# Reading substitutions in a minibinder against Actinophytocola CopZ

A tryptophan lies in this site on the transposase/copper chaperone CopZ from Actinophytocola, sharing a helix with a tyrosine and two arginines. Facing it is a three-helix minibinder of 69 residues.

Target sequence: MVETATHIFHIKNMHCDDCATLIDDTLRALPGVHNARATYETREVRVELDPRRTSPESMTAAITDLGFQIKPPTAPKTRSAKPIEPQISDSTWQLLAPLLGDATPRGRHLFEGIAYKHRHCLPWREVPTSYGPWQTLYARLARWRSDGTWTKVTEAAQHSAFADELAWVKCARD

Starting binder: PSEASYDLIDDLYEKYQHLSFEEMLRRRIEDIQRLAPEEEREEVIRYVRRSYRRMVRAAAEDDADAEAN

Folding the sequences together gives this model.
């Protein structure tokens, strides 16, 4: 069984493919690095490595010695899967579900993840994975905005019956 | 896109959620080319590419905001 780990760096000042190639070549020369792929569009560097032979510190040093700035290790999307705390009451959900067009438990789950993100002012990638992939949460909100659903939710949030539970809705703009 | 296409897109987010942004996009496009209804395929791919760019920007903006605060 081959022990391989994946580590992802985010580079603040990667501006072009030449930067990405330089990072790739430098990391691939390090002991224990099986592969490295830097992508300037996402500013990510994905490294496949043997964790017994390579350390984040050695990779960080190699990148910074080239003149690149690394965002401090981000919390990966593997945040602990904490028990889900309800973000809205059952009665509020019963009123919202017809507006959202999705009365399923999955639909509620995604809505509450979106609520959690905005109530706690979290980066999308830091939302607990128990609500689902952050990409699904982001895409569902974007879809609700594009099809007019979010306008209905925003209007509903202005009524006193929803004011406390839905105060965050005005912050879910894009 | 149709509801069936949105369901496919959500399934593909789950399937590939642990990959890098670039790998995730590539594999999702490959699966859409095989699985999406032919008449919707180009529309679905265009939607997914647009969503990808927005998600990359959102993640970068979140990271920048966290560093500023």
């Amino acid at each position: 069984m081959v022990e391989t780990a994946t580590h992802i760096f985010h580079i603040k000042n990667m501006h072009c493919d030449d930067c990405a190639t330089l990072i790739d070549d430098t990391l691939r020369a390090l002991p224990g690095v099986h592969n490295a792929r830097a992508t300037y569009e996402t500013r990510e560097v994905r490294v496949e490595l043997d964790p017994r032979r390579t350390s984040p510190e050695s990779m960080t040093a190699a990148i910074t010695d080239l003149g690149f700035q690394i965002k401090p290790p981000t919390a990966p999307k593997t945040r602990s899967a904490k028990p889900i705390e309800p973000q809205i009451s059952d009665s509020t959900w019963q009123l919202l579900a017809p507006l959202l067009g999705d009365a399923t438990p999955r639909g509620r789950h995604l809505f509450e993840g979106i609520a959690y993100k905005h109530r706690h002012c979290l980066p999308w990638r830091e939302v607990p994975t128990s609500y689902g992939p952050w990409q699904t949460l982001y895409a569902r909100l974007a879809r609700w905005r594009s099809d007019g659903t979010w306008t209905k939710v925003t209007e509903a949030a202005q009524h006193s019956a929803f004011a406390d539970e839905l105060a965050w809705v005005k912050c879910a703009r894009d | 896109p149709s509801e069936a296409s949105y369901d496919l897109i959500d399934d593909l987010y789950e399937k590939y959620q642990h990959l890098s942004f670039e790998e995730m996009l590539r594999r999702r496009i490959e699966d859409i080319q095989r699985l999406a209804p032919e008449e919707e395929r180009e529309e679905v791919i265009r939607y997914v590419r647009r969503s990808y760019r927005r998600m990359v920007r959102a993640a970068a903006e979140d990271d920048a905001d966290a560093e500023a605060n």

That tryptophan, target W134, meets binder F21 and M55, while binder acids pair with the target's arginines and lysines. All structures and outcomes here are computed, and none has been tested by experiment. Each candidate is compared with the parent sequence, meaning the best design so far.

## Candidate 1: E3Q, E14D, R54L

Binder E3 forms a salt bridge with target R143, E14 grazes target P133, and R54 rests on target Y138. What follows from removing two charges and shortening an acid?

Prediction: The set is strongly harmful. No reliable pose emerges, so contacts cannot show which substitution is responsible.

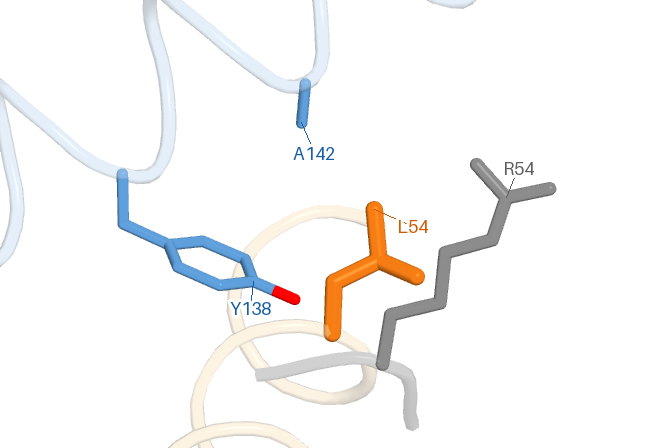
R54L near target Y138 and A142, with the old side chain gray, the new one orange and target residues blue. Only one of the repeated predictions is pictured each time, with dashes for its possible hydrogen bonds; only those that persist from model to model count as bonds in the text.

## Candidate 2: M24L, A58V

Binder M24 lies against target Q135, and A58 against target Y138. How do branched side chains fare here?

Prediction: They are harmful together, leaving the binder's placement uncertain. Leucine and valine may fit less easily than flexible methionine and small alanine.

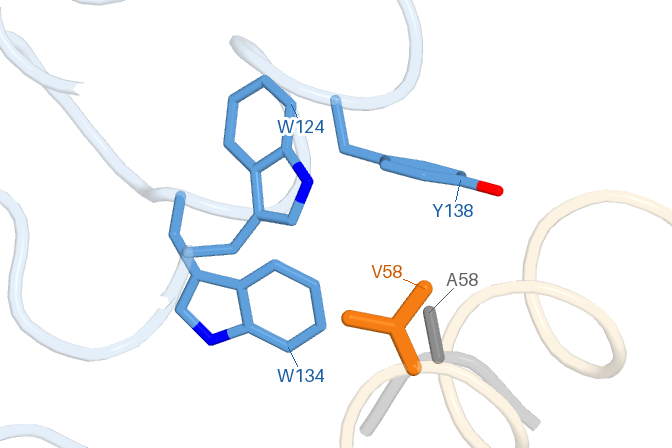
A58V beside target W124, W134 and Y138.

## Candidate 3: E3I, E14W

Binder E3 pairs with target R143, and E14 just reaches target P133. What if both become hydrophobic?

Prediction: This is expected to be harmful, and no convincing complex forms. Removing two acids may weaken attraction to this arginine-rich surface.

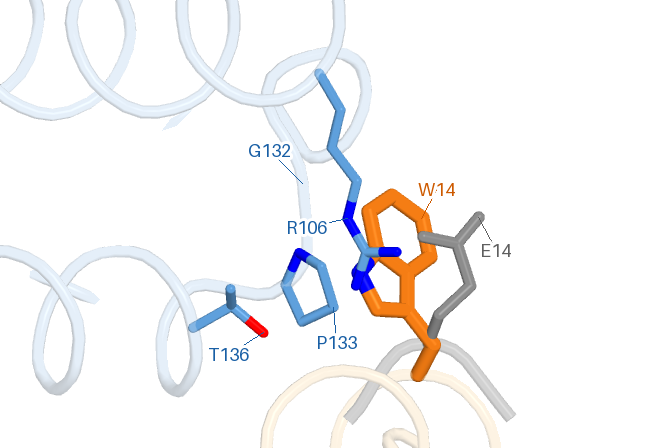
E14W near target R106, P133 and T136.

## Candidate 4: Y13E, E14L, E67D

Binder Y13 covers target Q135 and T136, and E14 brushes target P133. Binder E67 touches target K71 and forms a salt bridge with target K12. What does rearranging the acids do?

Prediction: The combination is harmful, with no dependable pose. Losing the tyrosine's broad packing surface is one possible cause.

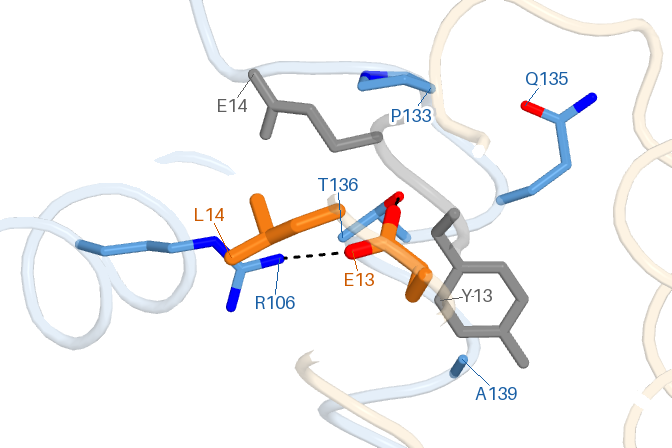
Y13E and E14L facing target P133, Q135 and T136.

## Candidate 5: E22Q, E23M

Binder E22 hydrogen-bonds to target T39, while E23 lightly touches target R37. Does neutralizing this part of helix 2 matter?

Prediction: It is very harmful. The binder cannot be placed reliably, perhaps because negative charge helps orient it toward the arginines on the target's strands.

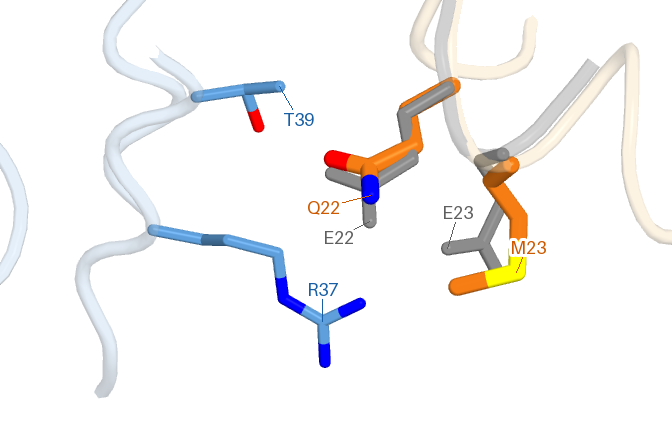
E22Q and E23M overlaid on the parent's pose, near target R37 and T39.

## Candidate 6: Q17G, A66Q

Binder Q17 leans on target P133, and A66 has no lasting target contact. What happens when one side chain disappears and the other grows?

Prediction: The pair is helpful and enters the parent sequence. G17 hydrogen-bonds through its backbone to target Q135, and Q66 meets target P123, although binder E67 leaves target K71. Glycine may let helix 1 approach more closely, but either substitution could supply the gain.

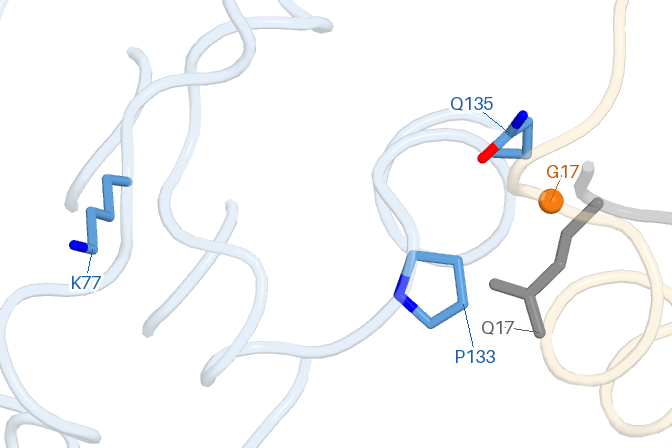
Q17G beside target K77, P133 and Q135.

## Candidate 7: D10F, S20G

Binder D10 forms salt bridges with target R106 and R140, and loop residue S20 touches target I8. How do an aromatic ring and a more flexible loop compare?

Prediction: Together they are harmful, and the pose becomes uncertain. Phenylalanine probably cannot replace a carboxylate between two arginines, though the glycine may also contribute.

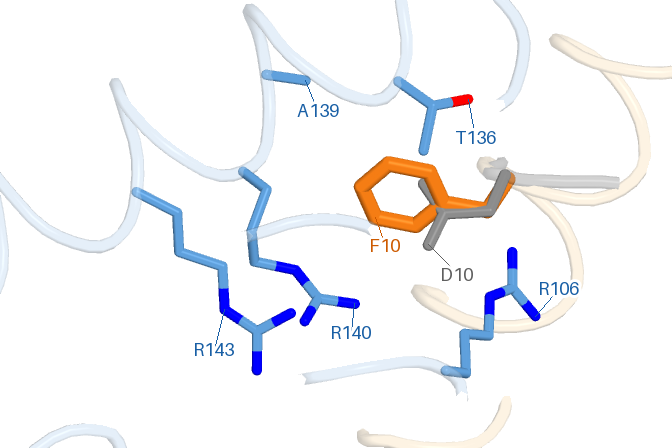
D10F overlaid on the parent's pose, near target R106, R140 and R143.

## Candidate 8: D10A, E67P

Binder D10 bridges target R106 and R140, while E67 rests on target K12. What do alanine and proline bring?

Prediction: Their effect is severely harmful, with no trustworthy complex. Alanine cannot form salt bridges, and proline may distort the end of helix 3.

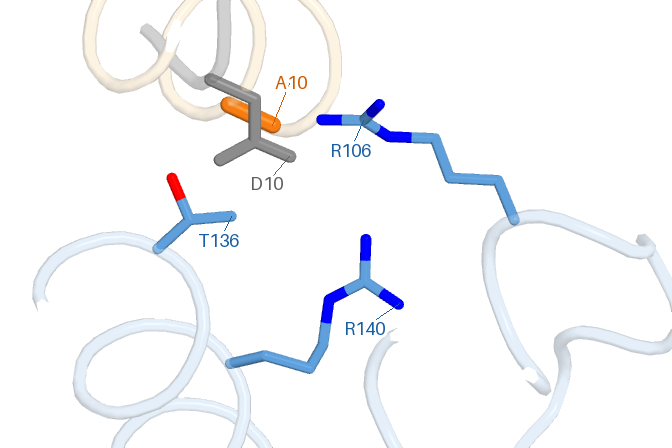
D10A among target R106, T136 and R140.

## Candidate 9: Y6L, E23R

Binder Y6 lies along target R143, and E23 grazes target R46. What comes of removing the ring and reversing the charge?

Prediction: A strongly harmful result follows, without a settled pose. Lost tyrosine packing and repulsion from target R46 are both plausible causes.

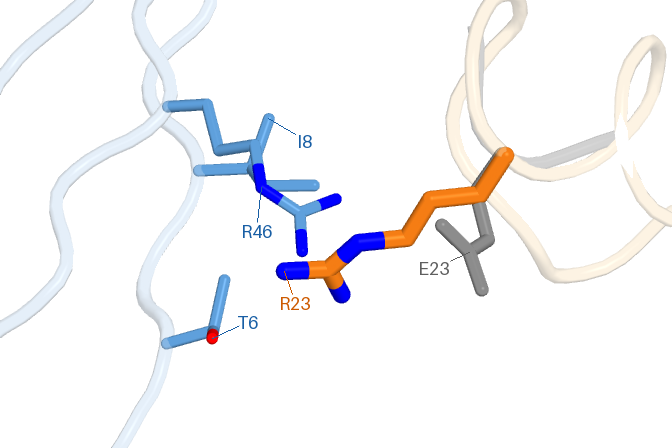
E23R overlaid on the parent's pose, near target T6, I8 and R46.

## Candidate 10: S20R, Y52L, D63W

Binder S20 contacts target I8, Y52 brushes target T42, and D63 pairs with target K71 and R125. How does this redistribution of bulk and charge fare?

Prediction: It is highly harmful, and no clear placement emerges. Putting tryptophan between two positive partners may be costly, but its effect is not isolated.

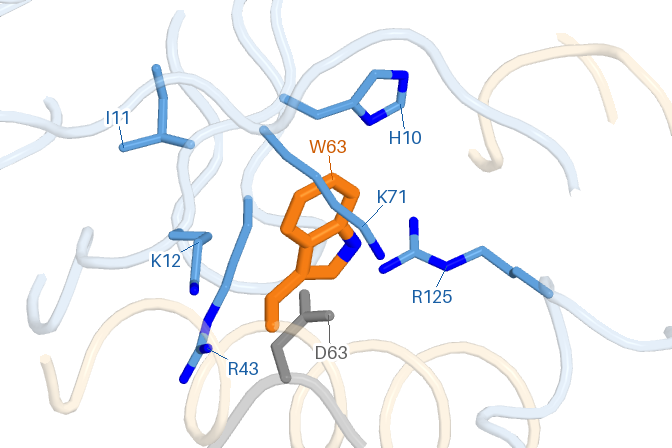
D63W overlaid on the parent's pose, near target K12, K71 and R125.

## Candidate 11: S5T, E67L

Binder S5 makes no persistent target contact, and E67 sits against target K12. What do threonine and leucine change?

Prediction: These substitutions are helpful, and both are carried forward. T5 stays off the interface, while L67 packs against target K12 and N13. Binder Q66 loses its contact with target P123. Leucine may suit the lysine's hydrocarbon stem, though an effect of T5 cannot be excluded.

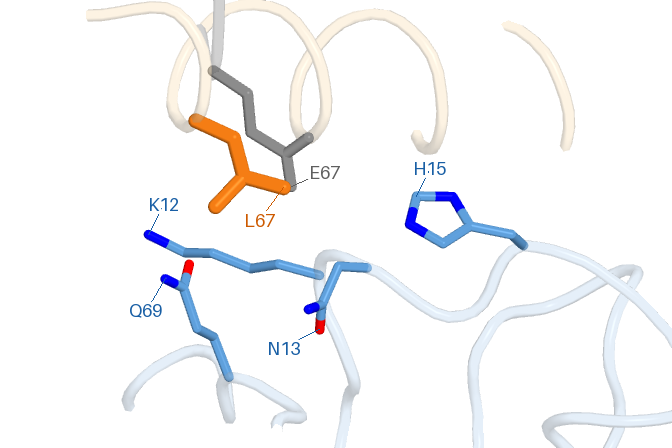
E67L beside target K12 and N13.

## Candidate 12: E14D, L25S

Binder E14 now rests on target P133, while L25 has no regular target partner. What if both side chains shrink?

Prediction: The pair is strongly harmful. D14 gains a salt bridge to target R106 and a hydrogen bond to target T136, and binder D11 replaces D10 in pairing with R106. Binder Y13 and F21 lose packing on target P133 and E44, respectively. The new polar contacts do not explain the decline; serine may weaken the binder's own hydrophobic core.

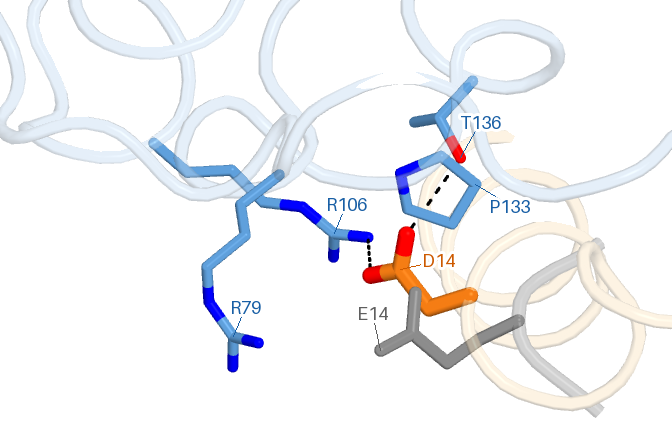
E14D near target R106, P133 and T136.

## Candidate 13: M55H, A58Q, L67I

Binder M55 nestles among target W134, Q135, Y138 and A139. Binder A58 touches target Y138, and L67 meets target K12 and N13. How does a more polar helix 3 perform?

Prediction: The changes are very harmful. H55 hydrogen-bonds to the backbone of target Q135 but leaves A139, Q58 adds target W124, and I67 loses target N13. Binder Q66 gains a hydrogen bond to target E126, while binder G17 and R54 lose their backbone bonds to the target. This aromatic patch may prefer nonpolar partners.

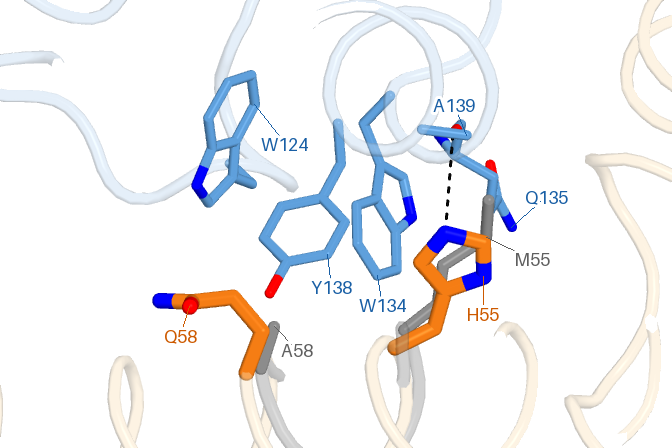
M55H and A58Q against target W124, W134, Q135 and Y138.

## Candidate 14: E14D, R28M, Y47E

Binder E14 contacts target P133, R28 has no steady target partner, and Y47 skims target A139. How does E14D fare in this company?

Prediction: The trio is strongly helpful and joins the parent sequence. D14 pairs with target R106 and hydrogen-bonds to target T136 through both side chain and backbone. Binder D11 again takes over D10's bridge to R106, and neither M28 nor E47 holds a target contact. The shorter acid appears well placed, pointing to L25S as the likely problem in candidate 12, although M28 and E47 may contribute indirectly.

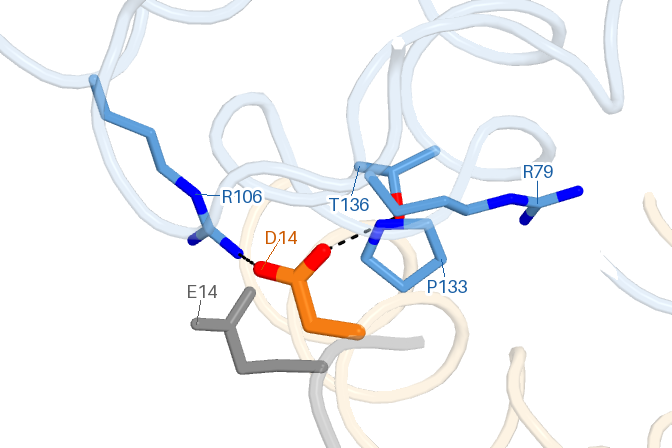
E14D with target R79, R106, P133 and T136.

## Candidate 15: S20Y, F21W

Binder S20 grazes target I8 and E44. Binder F21 packs against target T42, E44 and W134, with a backbone hydrogen bond to E44. What do larger aromatics do?

Prediction: They are harmful. Y20 reaches target I8 and P73, and W21 keeps the old contacts while adding target H10. Binder E22 gains a backbone bond to target E44 but also brings its charge close to that acid, so repulsion may offset the extra packing.

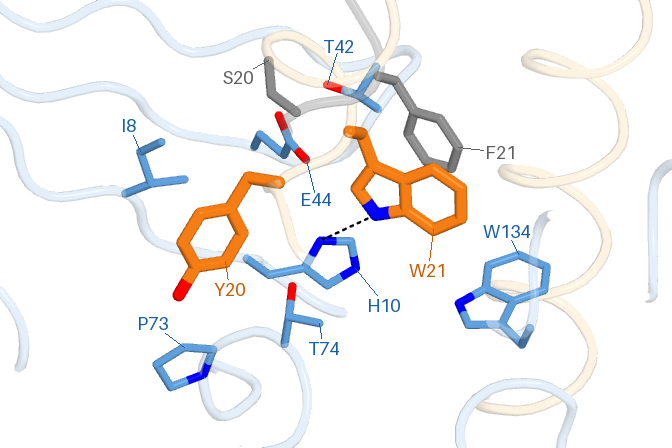
F21W and S20Y near target I8, H10, E44 and W134.

## Candidate 16: E23D, S51N

Binder E23 currently lacks a stable target contact, and S51 just reaches target Y138. Do two conservative substitutions make a difference?

Prediction: They are helpful, and the parent sequence takes both. D23 forms a salt bridge with target R46, while N51 only brushes target A139 and A142. The new charge pair is the likelier explanation, though it is not tested alone.

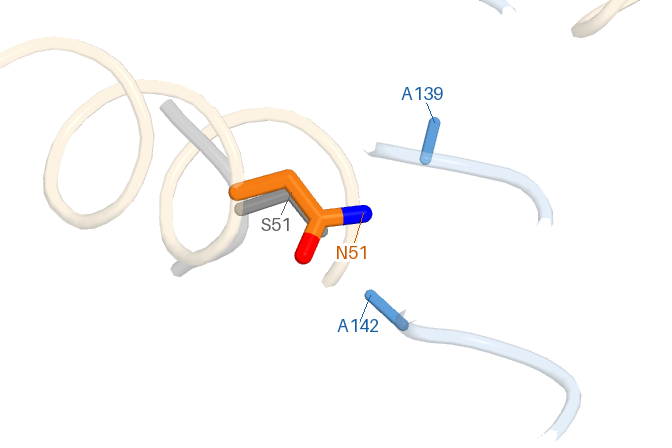
S51N beside target A139 and A142.

## Candidate 17: E22A, D63G

Binder E22 now pairs with target R37. Binder D63 touches target K12 and pairs with target R125. What follows from trimming both acids away?

Prediction: The trimming is harmful. Neither replacement keeps a target contact, binder F21 loses target E44, and binder D23 loses target R46. These acids may help hold neighboring contacts in position.

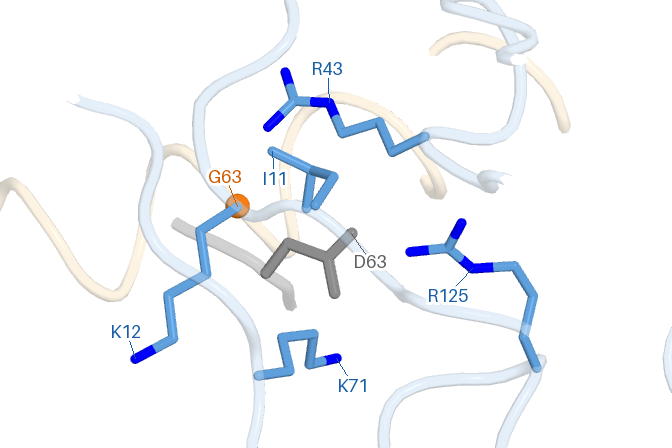
D63G near target K12, R43 and R125.

## Candidate 18: L19M, R54A

Binder loop residue L19 has no sustained target contact, and R54 lies on target Y138. What happens with methionine and alanine?

Prediction: The pair is harmless, about level with the parent sequence, which is retained. M19 stays off the target, while A54 still packs against target Y138 and makes a backbone hydrogen bond to it. Binder A59 and D63 gain contacts with target R43. The long arginine therefore seems dispensable in this setting.

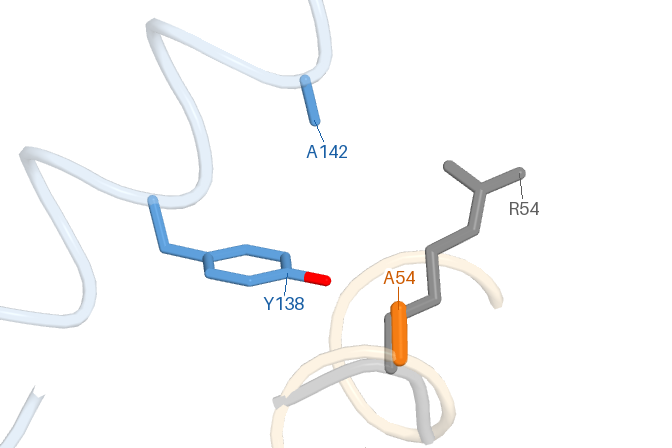
R54A beside target Y138 and A142.

## What this target wants from a binder

The best design is candidate 16, with a confidently modelled interface and predicted binding far better than the start. It carries S5T, E14D, Q17G, E23D, R28M, Y47E, S51N, A66Q and E67L.

Final binder: PSEATYDLIDDLYDKYGHLSFEDMLRRMIEDIQRLAPEEEREEVIREVRRNYRRMVRAAAEDDADQLAN

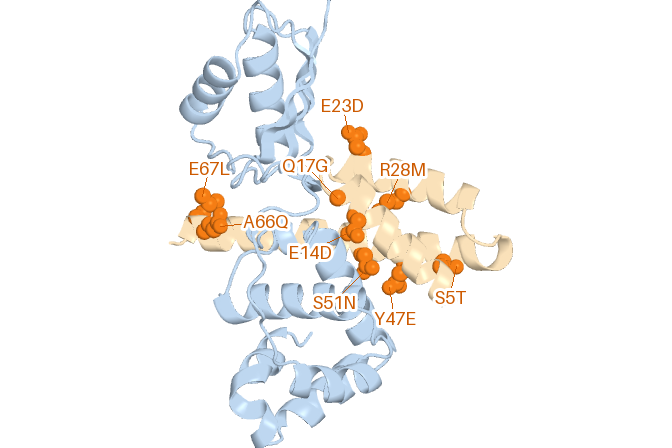
The final complex, with the target pale blue, the binder pale orange and side chains that differ from the start as orange spheres.

The predictions favor a nonpolar center, with binder F21, M55 and a small A58 against the patch formed by target W134 and Y138. Alongside it, binder Y13 and M24 cover target Q135, and binder Y6 lies on target R143. At the edges, the favored design has glycine at 17 and leucine at 67.

Around that center, the predictions favor acids facing target arginines: binder D10 with R140, D11 and D14 with R106, E22 with R37, D23 with R46, and D63 with R125. Short aspartates appear to suit positions 14 and 23.

They disfavor candidates that strip away acids at 10, 14, 22, 23 or 63, put polar groups at 55 and 58, enlarge 20 and 21, or replace L25 with serine. Because every candidate combines substitutions, these preferences for individual positions remain inferences.